Student: The target is YscO, a type III secretion protein from Pseudovibrio, and the binder is an 81-residue minibinder. These are the two sequences.
Target: MINQIKKLHLVKTLKEQKAQRELNAELEKVRRAKEQLEQKRKTAADERATLPAKQDALYEEIIKKVISTDDLDKVKEQAQILENAVKKLEDAAERAAYVYDRALKNADAARLEYQKALRIKDKYGKVADDLRSEANALMEAAEEQEIEEQFSGRRQVEV
Starting binder: GKKVKVVLPVPVVDDDGKKKVKVVVFELPEDIGRPIERRARRLLNLFLDDDDDDDDEEDDAKTIQSASEDLVSKASDFANR

Backbone model:
Amino acid sequence: MINQIKKLHLVKTLKEQKAQRELNAELEKVRRAKEQLEQKRKTAADERATLPAKQDALYEEIIKKVISTDDLDKVKEQAQILENAVKKLEDAAERAAYVYDRALKNADAARLEYQKALRIKDKYGKVADDLRSEANALMEAAEEQEIEEQFSGRRQVEV
Amino acid sequence: GKKVKVVLPVPVVDDDGKKKVKVVVFELPEDIGRPIERRARRLLNLFLDDDDDDDDEEDDAKTIQSASEDLVSKASDFANR
Repeated sequence: MINQIKKLHLVKTLKEQKAQRELNAELEKVRRAKEQLEQKRKTAADERATLPAKQDALYEEIIKKVISTDDLDKVKEQAQILENAVKKLEDAAERAAYVYDRALKNADAARLEYQKALRIKDKYGKVADDLRSEANALMEAAEEQEIEEQFSGRRQVEV
Repeated sequence: GKKVKVVLPVPVVDDDGKKKVKVVVFELPEDIGRPIERRARRLLNLFLDDDDDDDDEEDDAKTIQSASEDLVSKASDFANR
């Protein structure tokens, strides 16, 4: 009966609402991953741009001086530590890019699931609405049929 | 009251869970029979639609069958008036 289809429409509506919430959660993950990626890229780029000046400053402290080979090796190691720190920032930005790309793919999958659930809900809703409208028309037609039968059978007046 | 033959396709889920259709025929006044036939066709189209979630597909199909059986019962009641 109509109640069975209305109940199915309700179930499909609840599934659509769940899929919408899941899509919204995935979109928030995309937004946050994009913010993290932009921040990490900026930090890495800023530190890469200043690295030469920081390394030059290390060598400026020993230029024009007589120093031991041990002291020179220490300065080279300090310069390498600065380079490695920048490389770590660049690696973090690259990992953030992978996280962002995965979040985009997850959001796209969630969007497709929501669109499917919405289509199914609307299909059951249209059928439920059509069945309700036709039930009303059926009652009106049955009432009109009954009136016509009474009128036809009663209205033969003898003259 | 002109009476017409109303052919009602009825969804059936068989013992194996497969979708089948049987046909029931009534003679009904046109103003009553046409809305009943349209409802039966809408239920059949919904029953046969393939893009539903597979998870609940058999239970949904049985629910649609139940709605169609109620419709057939109503058609039978009108035919016997």
Where do they meet?

Tutor: Two binder helices and the loop between them lie against the target's helices. On the target, Ile5, Leu8, Val127, Leu131, Leu138 and Ala142 offer greasy surface. Lys12, Lys15 and Lys123 supply positive charge, while Asp130, Glu134, Glu144 and Glu148 supply negative charge. Nobody has made or tested any of these proteins: the structures and the binding outcomes alike are computed. Each mutation is tried on the current lead, which at first is the starting design.

Student: Take D31E, on the binder's first helix. Asp31 only grazes target Ala141. Is the mutant better, worse or the same as the current lead?

Tutor: About the same, by prediction. Glu31 also just grazes Ala141. The mutation keeps the negative charge and adds a little length, which probably changes too little to matter. The lead stays as it was.

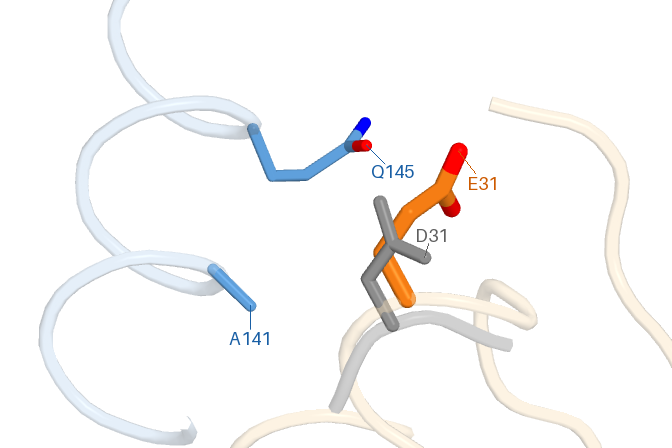
D31E with the old side chain in gray, the new one in orange and target residues Ala141 and Gln145 in blue. Throughout, dashed lines are the polar contacts of just the one model drawn; the text goes by what most predictions agree on, which may be fewer bonds.

Student: Next is I32V, one residue along. Ile32 packs against target Leu138. What is the binding consequence?

Tutor: Predicted binding is essentially unaltered. Val32 makes only slight contact with target Leu138 and Gln145. It is smaller but still greasy, which may be enough here. The lead is unchanged.

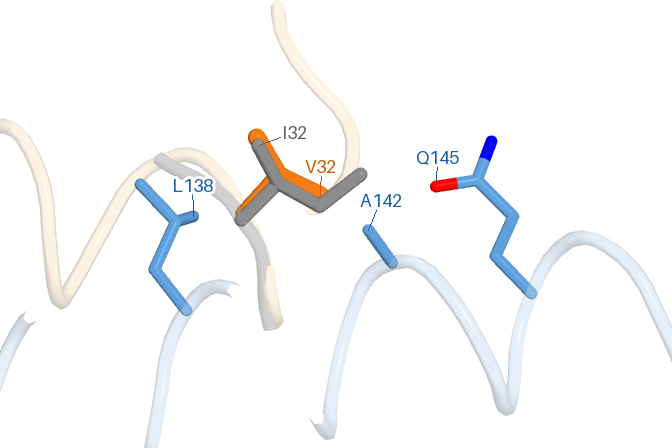
I32V beside target residues Leu138, Ala142 and Gln145.

Student: Now L46W, near the end of that helix. Leu46 packs on target Lys123, Tyr124 and Val127. Would this be a step backward?

Tutor: Yes, a large one: predicted binding is far worse. The model finds no placement it can trust for this mutant, so there are no new contacts to read. Tryptophan is much bulkier than leucine, and the likely problem is that it doesn't fit. Leu46 stays.

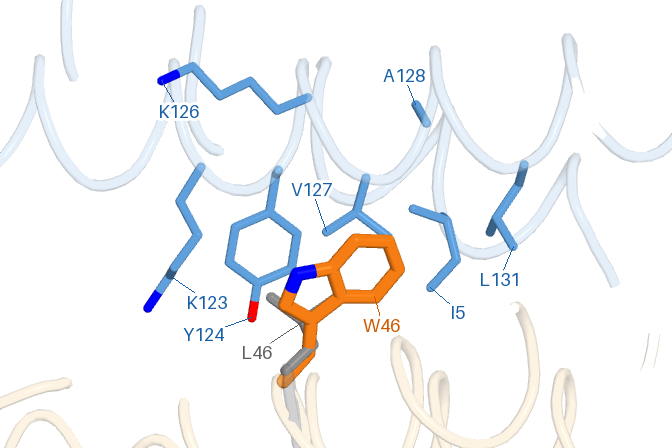
L46W laid onto the earlier design's pose, near target residues Ile5, Lys123, Tyr124, Lys126, Val127, Ala128 and Leu131.

Student: True or false: L43G would boost affinity? Leu43 packs on target Ile5.

Tutor: False; the predicted affinity goes down. The mutant's placement is uncertain, so its contacts can't be read. Glycine has no side chain to cover Ile5, and that lost greasy contact is a plausible cause. Leu43 stays in the lead.

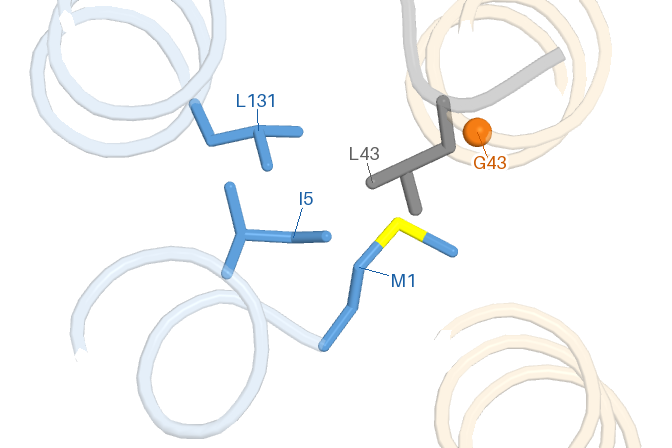
L43G near target residues Met1, Ile5 and Leu131.

Student: On the second helix, Ala67 packs on target Met1, Gln4 and Ile5. Does A67W push affinity up or down?

Tutor: Down, and by a lot, according to the prediction. Again no dependable placement emerges. Alanine is tiny and already touches three target residues, so a large ring system probably has no room there. The lead keeps Ala67.

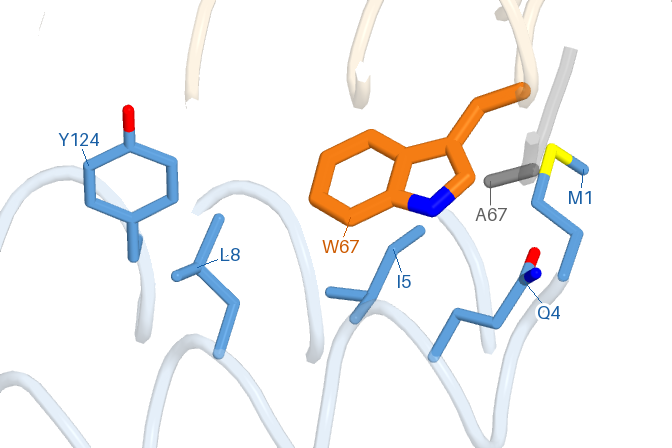
A67W near target residues Met1, Gln4, Ile5, Leu8 and Tyr124.

Student: Arg38 on the first helix forms a salt bridge with target Glu134. Is R38L worth pursuing for binding?

Tutor: Not for binding, which is predicted to be about the same. Leu38 still packs against Glu134, but without the charge pairing. That salt bridge probably contributes little on balance. Arg38 remains in the lead.

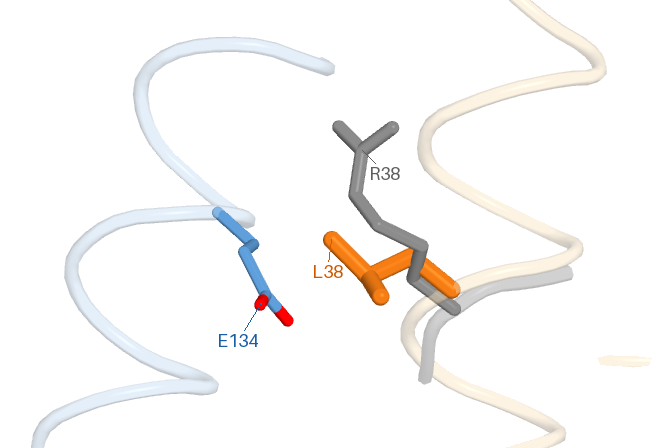
R38L beside target residue Glu134.

Student: What about T63P? Thr63 sits in the second helix and packs on target Gln4 and Leu8. Is this mutant better, worse or the same?

Tutor: Far worse, by prediction, with no reliable placement to inspect. Proline is a poor fit inside most helices, so the mutation may disturb the helix itself as well as the contacts of Thr63. The lead is unchanged.

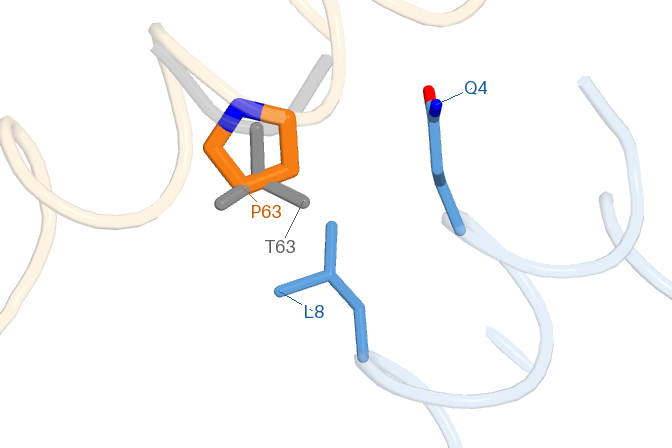
T63P near target residues Gln4 and Leu8.

Student: Back to position 31, where Asp31 grazes target Ala141. What does D31R do to binding?

Tutor: It is predicted to enhance it, so D31R is carried forward. Arg31 packs on target Ala141, Glu144 and Gln145, hydrogen-bonds to the backbone of Glu144 and forms a salt bridge with Glu148. A long, positive side chain likely suits this acidic patch. There are costs nearby: Ile32 shifts from Leu138 to Gln145, Arg38 loses its salt bridge with Glu134, and Arg39 no longer packs on Glu134.

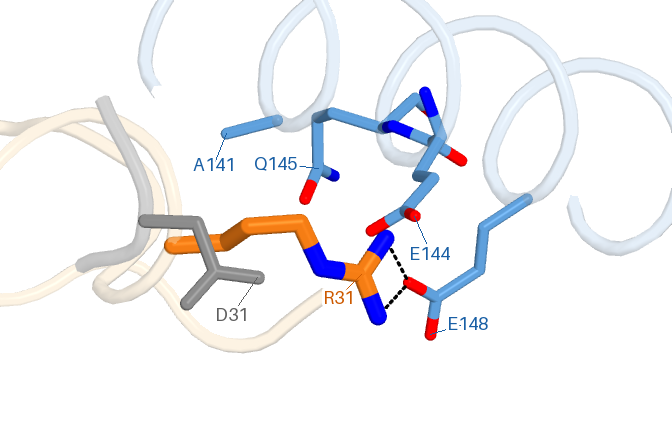
D31R with target residues Ala141, Glu144, Gln145 and Glu148.

Student: With Arg31 in the current lead, consider L46K. Leu46 still packs on target Lys123, Tyr124 and Val127. A step backward?

Tutor: Yes, predicted binding worsens greatly, and no placement can be trusted. Lysine would bring a positive charge to a spot that is partly greasy and already holds target Lys123, which is probably unfavorable. Leu46 stays.

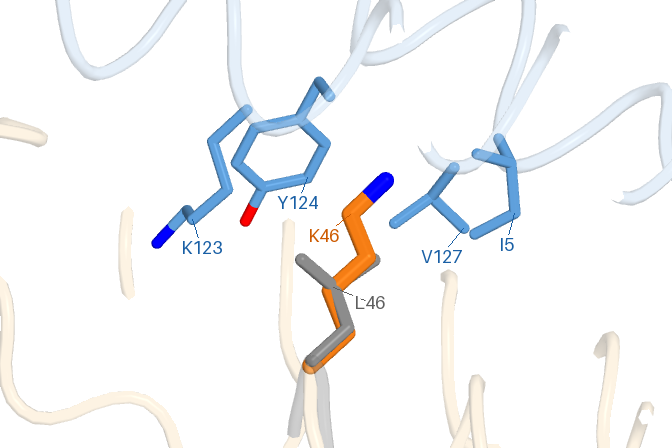
L46K laid onto the earlier design's pose, near target residues Ile5, Lys123, Tyr124 and Val127.

Student: True or false: R42I would boost affinity? Arg42 packs on target Asp130 and forms salt bridges with Asp130 and Glu134.

Tutor: True, as predicted, and R42I joins the lead. Ile42 packs on target Asp130 and Leu131. Elsewhere, Ile32 regains Leu138, Pro35 packs on Ala137 and Arg38 packs on Glu134, while Arg39 loses a hydrogen bond to the backbone of Leu131. The greasy contact with Leu131 seems to be worth more than the two salt bridges given up.

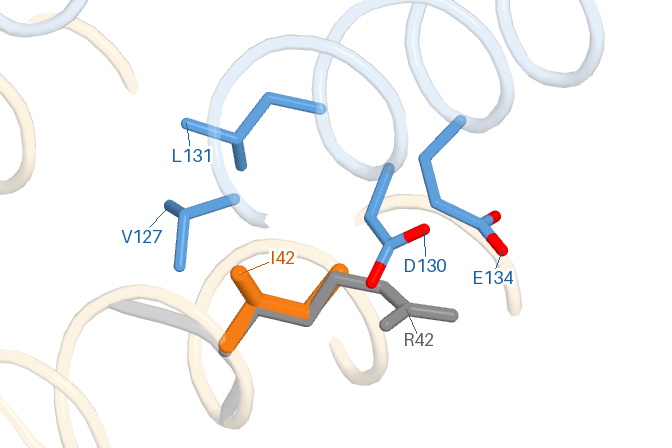
R42I beside target residues Val127, Asp130, Leu131 and Glu134.

Student: Now R31H. Arg31 holds target Ala141, Glu144, Gln145 and Glu148. Up or down?

Tutor: Down, the prediction says. His31 packs only on Ala141. Histidine is shorter than arginine and often uncharged, so it probably can't replace the links to the acidic residues. One gain elsewhere, a hydrogen bond from the backbone of binder Asp53 to target Lys116, doesn't make up for it. The lead keeps Arg31.

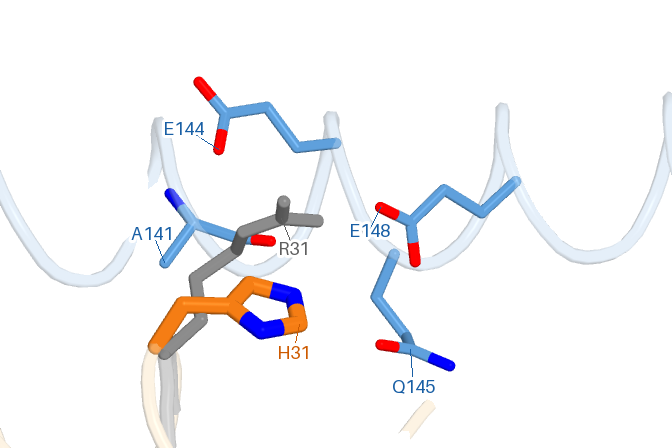
R31H near target residues Ala141, Glu144, Gln145 and Glu148.

Student: Asp55, in the loop between the helices, has no lasting contact with the target. Is D55E worth pursuing?

Tutor: Not for binding; it is predicted to be about level. Glu55 finds no steady contact either, and the charge is the same, so little change is unsurprising. Neighboring Asp54 loses a salt bridge with target Lys12, without visible cost. Asp55 stays.

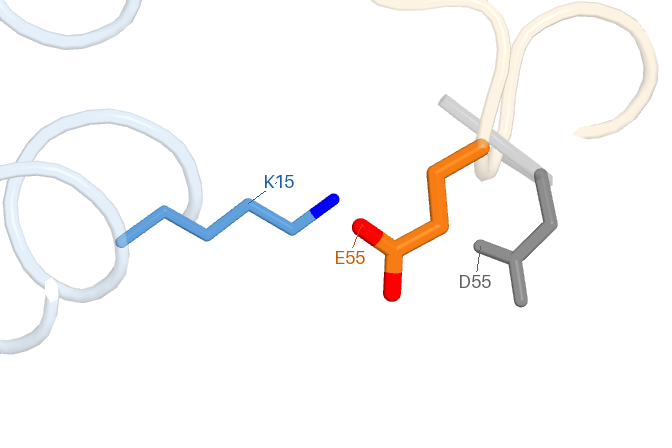
D55E with target residue Lys15.

Student: In the same loop, Asp51 packs on target Arg119 and forms salt bridges with Arg119 and Lys123. Is the D51E mutant better, worse or the same?

Tutor: About the same, in the model's estimate. Glu51 makes only a faint contact with Arg119, and the contacts alone don't explain why losing both salt bridges costs so little. The lead is unchanged.

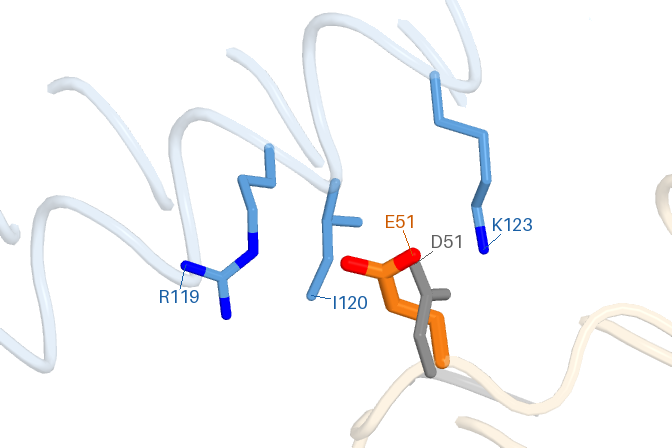
D51E near target residues Arg119, Ile120 and Lys123.

Student: Arg39, on the first helix, packs on target Leu131, Glu134 and Ala135. Summarise the effect of R39M.

Tutor: Enhanced binding, by prediction, so R39M is carried forward. Met39 keeps those three contacts and adds Met1 and Leu138, and Ile42 now also packs on Val127. Losses elsewhere are the packing of Asp53 on Lys116 and a salt bridge between Arg81 and Glu146. A flexible, uncharged side chain probably suits this mostly greasy surface better than arginine.

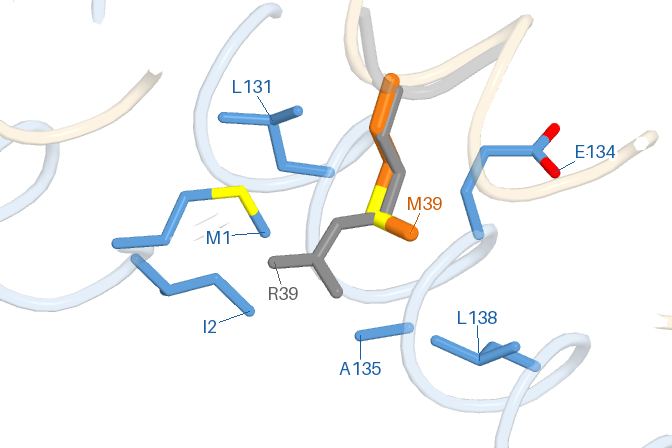
R39M with target residues Met1, Ile2, Leu131, Glu134, Ala135 and Leu138.

Student: Arg34 is on that helix too, but has no steady target contact. Would R34E be a step backward?

Tutor: No, more like standing still, as far as the prediction shows. Glu34 has no steady contact either. Arg31 loses its packing on Glu144 and its hydrogen bond to that residue's backbone, yet the overall estimate barely moves; the contacts don't say why. Arg34 stays.

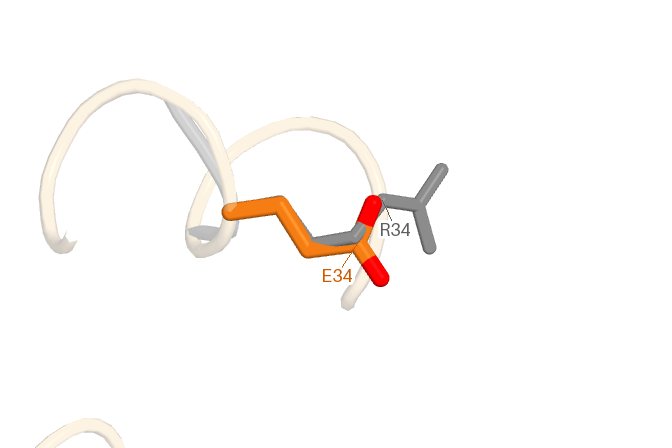
R34E, with no target residue close enough to be drawn.

Student: True or false: K2P would boost affinity? Lys2 is in a loop near the start of the chain and makes no steady target contact.

Tutor: False; the predicted affinity stays level. Pro2 doesn't contact the target either, so the site probably doesn't feel the mutation. Lys2 stays.

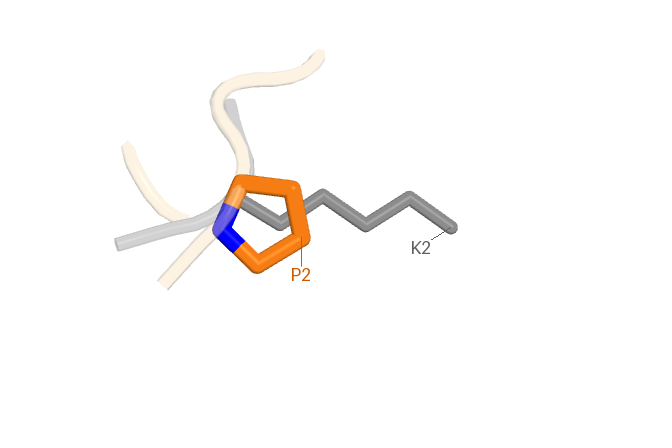
K2P, with no target residue close enough to be drawn.

Student: So which design ends up on top?

Tutor: The starting design with D31R/R42I/R39M, predicted to bind far better than the start.
Final binder: GKKVKVVLPVPVVDDDGKKKVKVVVFELPERIGRPIERMARILLNLFLDDDDDDDDEEDDAKTIQSASEDLVSKASDFANR

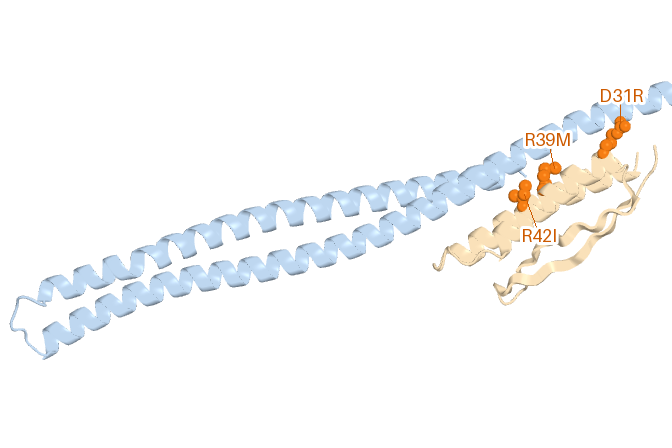
The whole final complex, with the target in pale blue, the binder in pale orange and the changed side chains as orange spheres.

Student: What does this target want from a binder?

Tutor: The predictions favor a greasy stripe along the first helix, facing target Val127, Leu131 and Leu138. Positions 39 and 42 do better with methionine and isoleucine than with arginine, even beside acidic residues. Position 46 favors leucine over both a bulky tryptophan and a charged lysine, and position 43 needs more than glycine. Position 32 tolerates valine.

Charge helps where it can reach a partner. At position 31, arginine beats aspartate and histidine near target Glu144 and Glu148, while glutamate does no better than aspartate. But a salt bridge is no guarantee of value: losing one at position 38 costs little.

On the second helix, keep position 67 small and avoid proline at 63. The acidic loop faces target lysines, which makes chemical sense, but the only mutations tried there, D51E and D55E, kept the charge, so its importance is untested. Positions 2 and 34, away from the target, seem free to vary, at least for the one mutation tried at each.